Mutating a nanobody against a general secretion pathway domain protein

The surface this nanobody covers is mostly helical, with loops along its edge and a mix of hydrophobic, polar and charged side chains. It belongs to a general secretion pathway domain protein from Bacillaceae, and the sequence shown may be just one domain. All structures and outcomes here are computed rather than measured, with changes in binding reflecting how a model rates each predicted interface.

Target: MRYRMGPLEKEEVAGYIEHRMKQAGAKHPIFTPSALEAIALQSRGWPRVINTLATTCLLYGYQLKKEAIDEEVVRMAAEEMGY

Starting nanobody: QVQLVESGGGLVQAGGSLRLSCAASGRIDDGDIMGWFRQAPGKEREIVGAIRWDDGDAYYADSVRGRVTISRDYAQNTVYLQMNSLKPEDTAVYYCAALDLSAISSGGGSRYYFYWGQGTQVTVSS

Predicted structure:
């Protein structure tokens, strides 16, 4: 079955990320509002890019001992992915 | 709770290949992220890559991109790290990790935690 979902609208991206985090067991917000906005801009709404960028943020945020994923972590993660 | 056991490490010649395994005991949920990290002597633990359990989508660090593949086996509750074209710089203890978004970390400043295996040694000779 071929993947059919197009890019999410900018305002939908935060909800998508929060939903996926809750499904993975999150009990509290992990990404700051500014981080969610940065992911929306960087991903241009494409779900595969959103998912990979969010995963990368979780890995680097832990390595950097961040209390929450902020826009700085998003910038670093995007650079590691090569945009 | 998840317990992780790595295996498959060893001594290998430069240019060679090695496959590491990480067997998980306990339930792995669809949204879970499994990862591989490594720590060379005298260095901080660094990311190798990660895989989302539900769709198998993987991320790889630049230092290993193109030389490694992360995969998973639902039936065996196992994640694999296939490493090719190994270099002496890849010598490290390799750790499997499972992301736990439900836990609150008090020691690291994060709102989440990784469960860690005990590690498996990979040594690449020149």
């Amino acid at each position: 079955m071929r993947y059919r979902m197009g890019p999410l609208e900018k305002e939908e991206v935060a909800g998508y990320i929060e939903h996926r985090m809750k499904q993975a067991g999150a009990k509290h917000p992990i990404f700051t509002p500014s981080a969610l906005e940065a992911i929306a801009l960087q991903s241009r709404g494409w779900p595969r890019v959103i998912n990979t960028l969010a995963t990368t943020c979780l890995l680097y945020g832990y390595q950097l001992k961040k209390e929450a994923i902020d826009e700085e972590v998003v910038r670093m993660a995007a650079e590691e992915m090569g945009y | 709770q998840v317990q992780l056991v790595e295996s498959g490490g060893g001594l290998v010649q430069a240019g060679g290949s090695l496959r590491l395994s990480c067997a998980a005991s306990g339930r792995i949920d669809d949204g879970d992220i499994m990862g591989w990290f490594r720590q060379a002597p005298g260095k901080e633990r660094e990311i190798v890559g990660a895989i989302r359990w539900d769709d198998g989508d993987a991320y790889y660090a630049d230092s290993v991109r193109g030389r490694v593949t992360i995969s998973r086996d639902y039936a065996q509750n196992t994640v694999y790290l296939q490493m090719n074209s190994l270099k002496p710089e890849d010598t490290a203890v390799y750790y499997c990790a499972a992301l736990d978004l439900s836990a609150i970390s008090s020691g690291g400043g994060s709102r989440y935690y990784f469960y860690w295996g005990q590690g498996t040694q990979v040594t690449v000779s020149s």

Residues are numbered sequentially along each chain, not by an antibody scheme. All mutations are in the nanobody. Each mutant is made from, and compared with, the parent, meaning the best design so far.

Q: What does Leu99→Trp in CDR3 do?

A: The predicted effect is strongly negative. The binder's Leu99 packs against target Leu58, but with tryptophan the model cannot place the nanobody reliably. The large ring probably lacks room there.

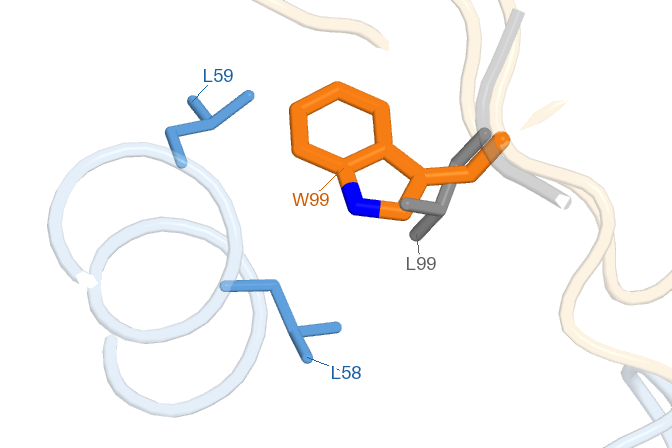
Leu99→Trp near target Leu58 and Leu59, laid onto the parent's pose, with the old side chain gray, the new one orange and target residues blue. The close-ups each come from a single predicted structure, whose polar contacts are dashed; the discussion ignores those that don't recur across predictions.

Q: How does a mutant fare with Asp57→Glu in CDR2 plus Ser110→Pro, Arg111→Pro and Tyr113→Asn in CDR3?

A: The predicted effect is positive, and this becomes the parent. The longer Glu57 hydrogen-bonds to target Thr52, which aspartate only grazed. Pro110 settles against target Tyr62, Lys65 and Lys66. Position 111 trades hydrogen bonds to the backbone of target Pro29 and Glu67 for packing on target Ile30, and Asn113 adds a hydrogen bond to target Tyr62. The prolines may stiffen the loop usefully, though no mutation can be credited alone.

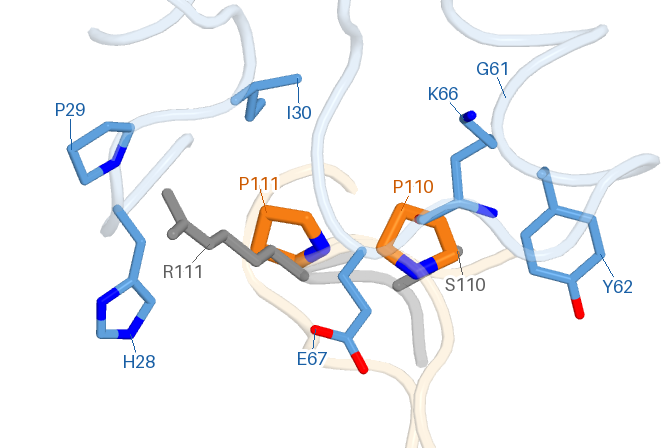
Ser110→Pro and Arg111→Pro with target Pro29, Ile30, Tyr62, Lys66 and Glu67.

Q: What follows from Ser102→Phe in CDR3?

A: This mutation has a negative predicted effect. Serine lightly brushes target Gly25 and Lys27, whereas phenylalanine packs against both. The added contact does not explain the decline, although a hydrophobic ring may be a poor match for this polar loop.

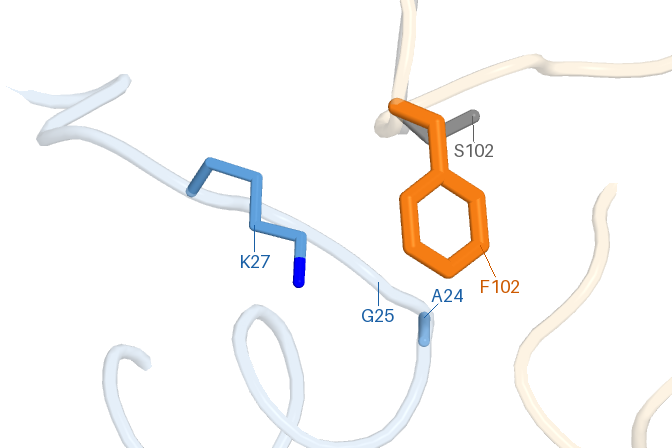
Ser102→Phe beside target Ala24, Gly25 and Lys27.

Q: What about Leu99→Ala in CDR3?

A: The predicted effect is positive, so Ala99 is carried forward. In this parent Leu99 hardly reaches target Leu58, and alanine just grazes target Leu59. Contacts shift elsewhere: the binder's Ile33 meets target Leu59 while its Ile47 and Ala50 leave it, and the Ile47 backbone hydrogen bond moves from target Gln63 to Tyr60. Together with the tryptophan result, this suggests that less bulk lets the surfaces settle together.

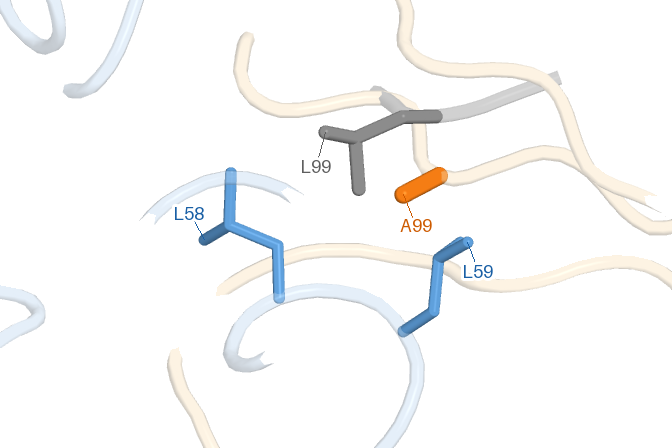
Leu99→Ala near target Leu58 and Leu59.

Q: What happens with Glu57→Leu in CDR2 and Leu101→Lys, Gly109→Arg and Phe114→Trp in CDR3?

A: Together they have a strongly negative predicted effect, leaving no dependable model of the complex. Leucine cannot keep the salt bridge that Glu57 now makes with target Arg48. Lysine brings charge to where Leu101 lay against target Met21, Ala24 and Leu58, arginine replaces a glycine near target Lys65 and Lys66, and tryptophan adds bulk by target Leu59 and Tyr62. Any of these could be responsible.

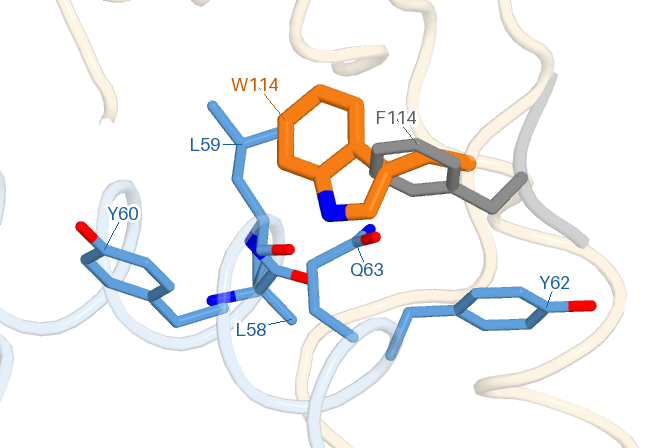
Phe114→Trp near target Leu59, Tyr62 and Gln63, laid onto the parent's pose.

Q: How do Arg52→Glu and Tyr59→Asn in CDR2 combine with Leu101→Met and Pro111→Trp in CDR3?

A: The predicted effect is negative by a wide margin. Glu52 replaces a like-charge pairing with a salt bridge to target Arg20, Met101 spreads along the target loop around Ala26, and Trp111 swaps target Ile30 for Glu67. However, the binder's Tyr59 had covered target Arg48, Asn51, Thr52 and Thr55, and asparagine keeps only Thr52. The binder's Ile47 also loses target Tyr60. These losses may outweigh the new salt bridge.

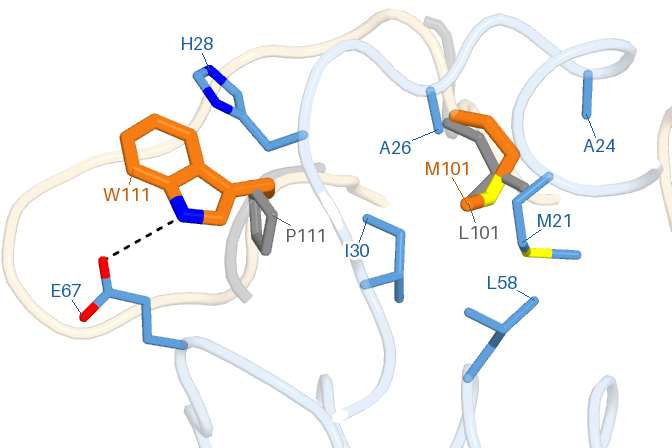
Leu101→Met and Pro111→Trp with target Ala24, His28, Ile30, Leu58 and Glu67.

Q: What comes of Ile33→Met in CDR1, Glu57→Ser in CDR2, and Gly108→Asp and Gly109→Gln in CDR3?

A: Here the predicted effect is negative. The nanobody shifts, with Met33 leaving target Leu59 and lying across target Thr52, Thr55, Thr56 and Met81. Ser57 loses the salt bridge to target Arg48, while Asp108 and Gln109 contribute little contact. A new salt bridge from the binder's Asp29 to target Arg20 evidently does not compensate.

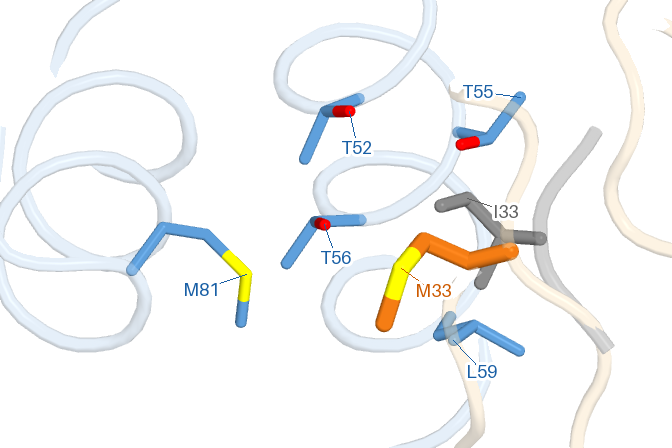
Ile33→Met with target Thr52, Thr55, Leu59 and Met81, the parent laid onto the new pose.

Q: How does Met34→Ile in CDR1 fare?

A: Its predicted effect is negative. Methionine only skims target Leu59, and isoleucine makes no lasting contact. The binder's Ile33 loses target Leu59, and its Ile47 loses the hydrogen bond to target Tyr60. Position 34 usually faces a nanobody's core, so the branched side chain may act indirectly by nudging its neighbors.

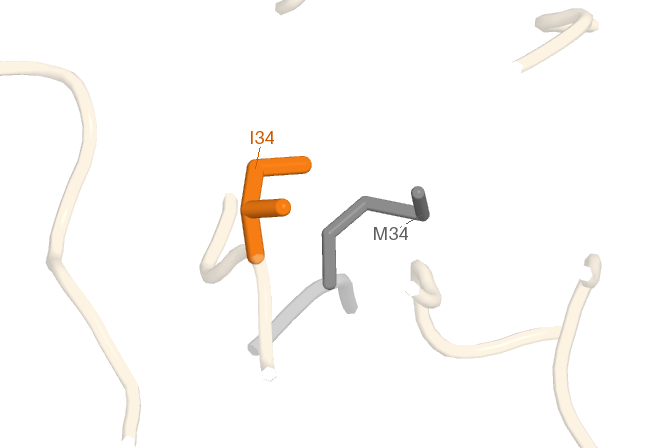
Met34→Ile, with no target residue close enough to draw.

Q: What is the result of Tyr59→Gln in CDR2 with Pro111→Leu in CDR3?

A: A large negative effect is predicted. Gln59 retains target Thr52 and Thr55 and picks up Met81, but lets go of Arg48 and Asn51. Leu111 forms a backbone hydrogen bond with target Glu67 in place of proline's packing on target His28 and Ile30. Both rings are gone, and either loss could matter.

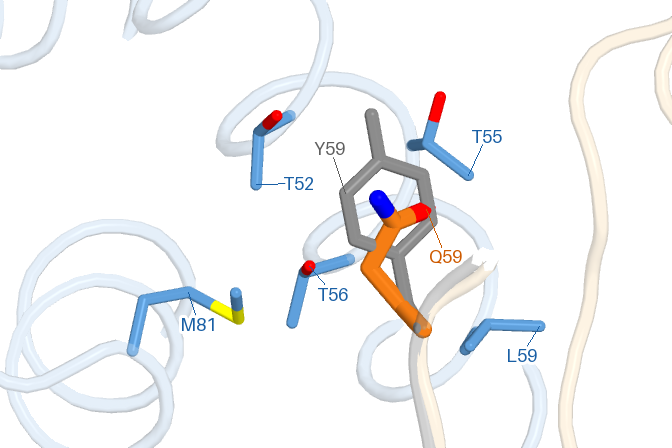
Tyr59→Gln with target Thr52, Thr55 and Met81, the parent laid onto the new pose.

Q: What does Arg52→Asp in CDR2 do?

A: The predicted effect is sharply negative. The binder's Arg52 sits near target Arg20, so an acid might seem a better partner, yet the short aspartate scarcely reaches it. Meanwhile the binder's Ile33 slips off target Leu59 and its Tyr59 off target Thr55. Arginine may help seat the surrounding residues despite its charge, which would also fit the glutamate mutant.

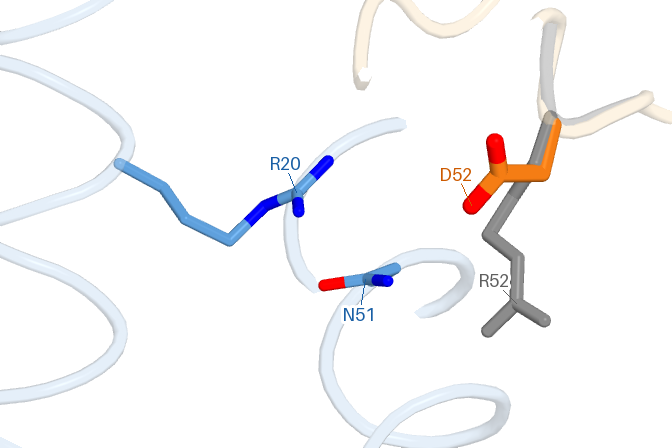
Arg52→Asp with target Arg20 and Asn51, the parent laid onto the new pose.

Q: What happens when Ile33→Leu in CDR1 joins Ser102→Asp, Pro110→Tyr and Tyr112→Leu in CDR3?

A: The predicted effect is heavily negative, and the model finds no convincing placement. In the parent, Ile33 rests on target Thr55 and Leu59, Ser102 has a backbone hydrogen bond with target Lys27, and Pro110 fits against target Gly61, Tyr62 and Lys66. Tyr112 packs on target Ile30 and Leu58 and hydrogen-bonds to the Leu58 backbone, which a leucine side chain cannot do. The cause cannot be narrowed to one mutation.

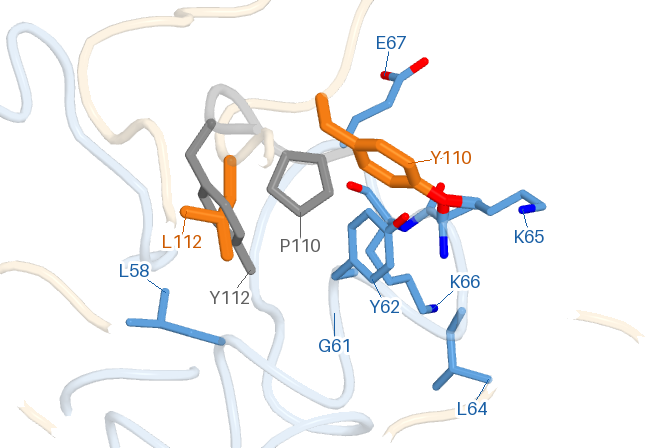
Pro110→Tyr and Tyr112→Leu with target Leu58, Gly61, Tyr62 and Lys66.

Q: And Tyr112→Phe in CDR3, on its own?

A: Removing the hydroxyl has a negative predicted effect. The ring still packs on target Ile30 and Leu58, but the hydrogen bond to the Leu58 backbone disappears, and the binder's Pro110 and Pro111 lose target Gly61 and His28, respectively. The hydroxyl appears to help anchor this stretch of CDR3.

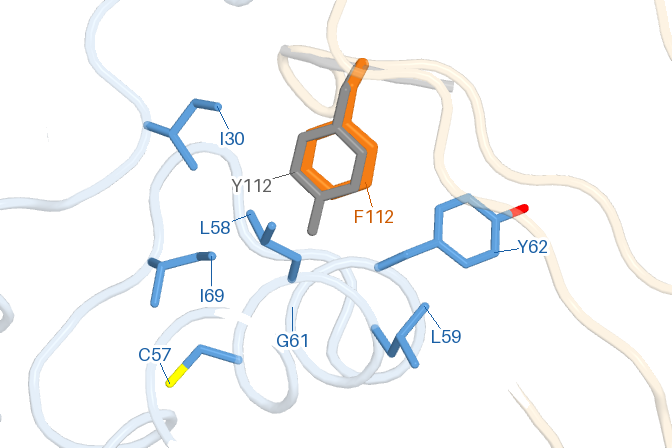
Tyr112→Phe among target Ile30, Leu58, Gly61 and Tyr62.

Q: What follows from Ser102→His in CDR3?

A: The predicted effect is neutral, and the parent keeps serine. Histidine still packs on target Gly25 but gives up the backbone hydrogen bond with target Lys27, so that bond seems dispensable. Its polar ring may suit this loop better than phenylalanine does.

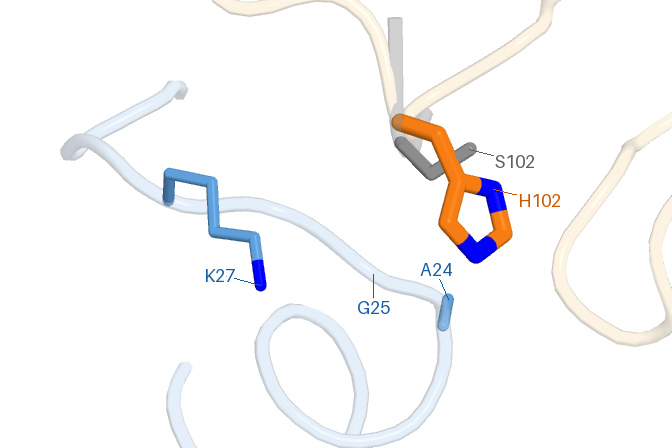
Ser102→His beside target Ala24, Gly25 and Lys27.

Q: How does a mutant fare with Gly31→Met in CDR1, Ala50→Ile in CDR2, and Pro110→Tyr and Phe114→Glu in CDR3?

A: The combined predicted effect is strongly negative. Met31 finds no steady partner, while Ile50 gains packing on target Thr55, Thr56 and Leu59. Tyr110 merely brushes the patch that proline fitted. Glu114 loses target Tyr62 and sets a charge against the hydrophobic target Leu59. These last two changes are plausible causes, but neither is isolated.

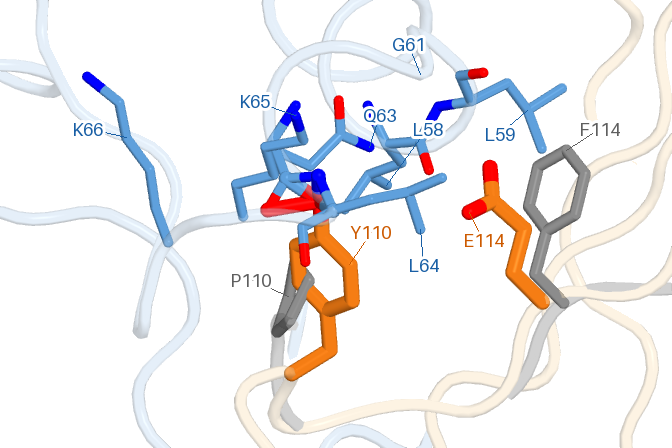
Pro110→Tyr and Phe114→Glu with target Leu59, Gly61, Lys65 and Lys66.

Q: What comes of Asp29→Ser in CDR1 with Leu101→Pro in CDR3?

A: The predicted effect is positive, and both mutations enter the parent. Neither residue at position 29 touches the target steadily. Pro101 keeps target Ala24 but releases Met21 and Leu58. Elsewhere the binder's Ala99 reaches target Leu58, its Arg52 packs on target Thr55, and its Tyr112 adds a hydrogen bond to the backbone of target Tyr62. Proline may shape CDR3 for a closer fit, though Ser29 could contribute indirectly.

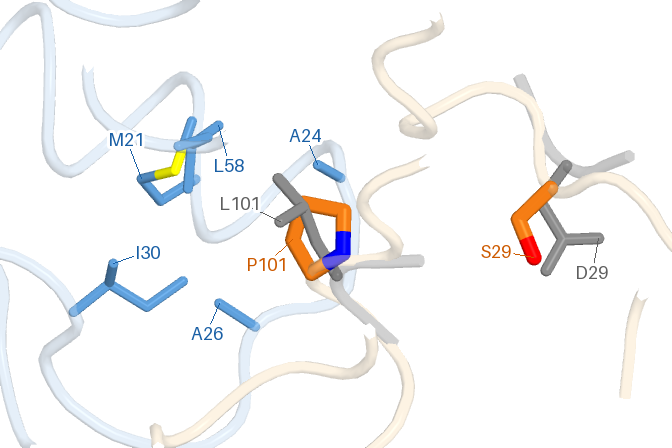
Leu101→Pro and Asp29→Ser, with target Met21, Ala24 and Leu58.

Q: What does Phe114→Val in CDR3 do?

A: The predicted effect is essentially neutral, so phenylalanine stays. Valine keeps target Tyr62 but loses target Leu59. The binder's Asn113 gains packing and a hydrogen bond with target Tyr62, perhaps making up the difference. An aromatic ring seems optional here.

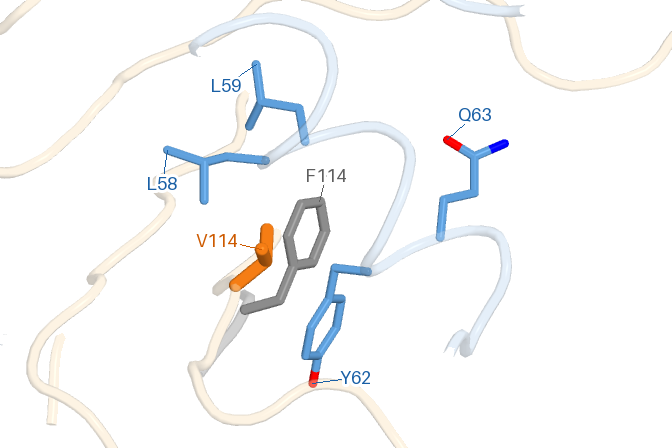
Phe114→Val near target Leu59 and Tyr62.

Q: What about Tyr59→Leu in CDR2?

A: This one mutation has a large negative predicted effect. Like glutamine, leucine touches target Thr52, Thr55 and Met81 but misses Arg48 and Asn51. The binder's Arg52 also loses target Thr55. Hydrophobicity alone appears insufficient, and tyrosine's long, flat side chain with its polar tip probably suits this polar helix face.

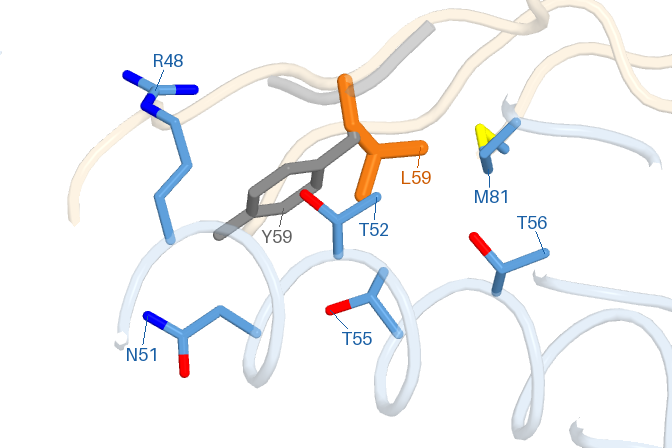
Tyr59→Leu with target Arg48, Asn51, Thr52, Thr55 and Met81.

Q: What is the result of Gly35→Arg in CDR1, Glu57→Thr and Tyr59→Phe in CDR2, and Pro111→Gln in CDR3?

A: The predicted effect is strongly negative, with no trustworthy pose. Arginine may crowd target Leu59, which Gly35 just grazed. Threonine cannot form the salt bridge to target Arg48, and glutamine replaces the proline resting on target His28 and Ile30. With so much changed, the value of the binder's Tyr59 hydroxyl remains unknown.

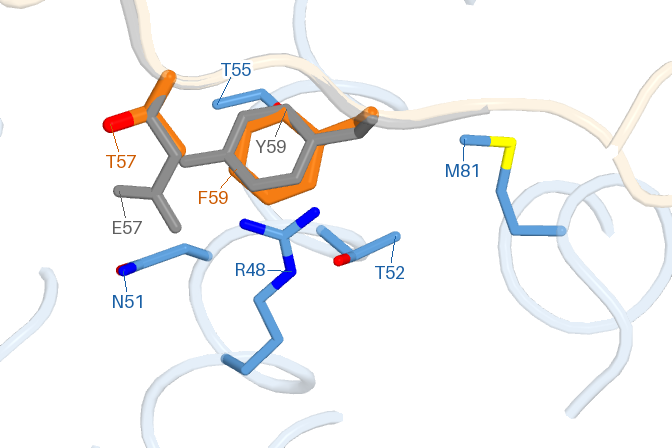
Tyr59→Phe and Glu57→Thr near target Arg48, Asn51 and Thr52, laid onto the parent's pose.

The best design carries Asp29→Ser, Asp57→Glu, Leu99→Ala, Leu101→Pro, Ser110→Pro, Arg111→Pro and Tyr113→Asn. Its interface is modelled with confidence, and its predicted binding is far better than that of the starting nanobody.

Final nanobody: QVQLVESGGGLVQAGGSLRLSCAASGRISDGDIMGWFRQAPGKEREIVGAIRWDDGEAYYADSVRGRVTISRDYAQNTVYLQMNSLKPEDTAVYYCAAADPSAISSGGGPPYNFYWGQGTQVTVSS

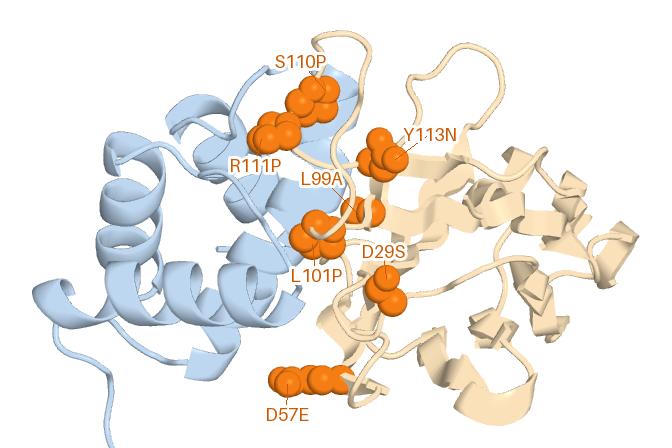
The whole final complex, with the target pale blue, the binder pale orange and side chains that differ from the start as orange spheres.

Against the target's hydrophobic patch of Ile30, Leu58, Leu59 and Tyr62, the predictions favor a binder with tyrosine at 112, bonding to the target backbone, and a small side chain at 99. Phenylalanine or valine serves at 114. Prolines at 101, 110 and 111 and glutamate at 57, which pairs with target Arg48, are also favored, though only as parts of combinations.

On the polar face formed by target Arg48, Asn51, Thr52 and Thr55, the predictions favor the binder's Tyr59, supported by its Arg52. The binder's Ile33 and Ile47 supply hydrophobic packing on target Leu59 and Tyr60, respectively, and serine or histidine suits position 102.

The predictions disfavor tryptophan at binder position 99, phenylalanine at 102 or 112, isoleucine at 34, leucine at 59, and aspartate at 52, however attractive the charge pairing with target Arg20 looks.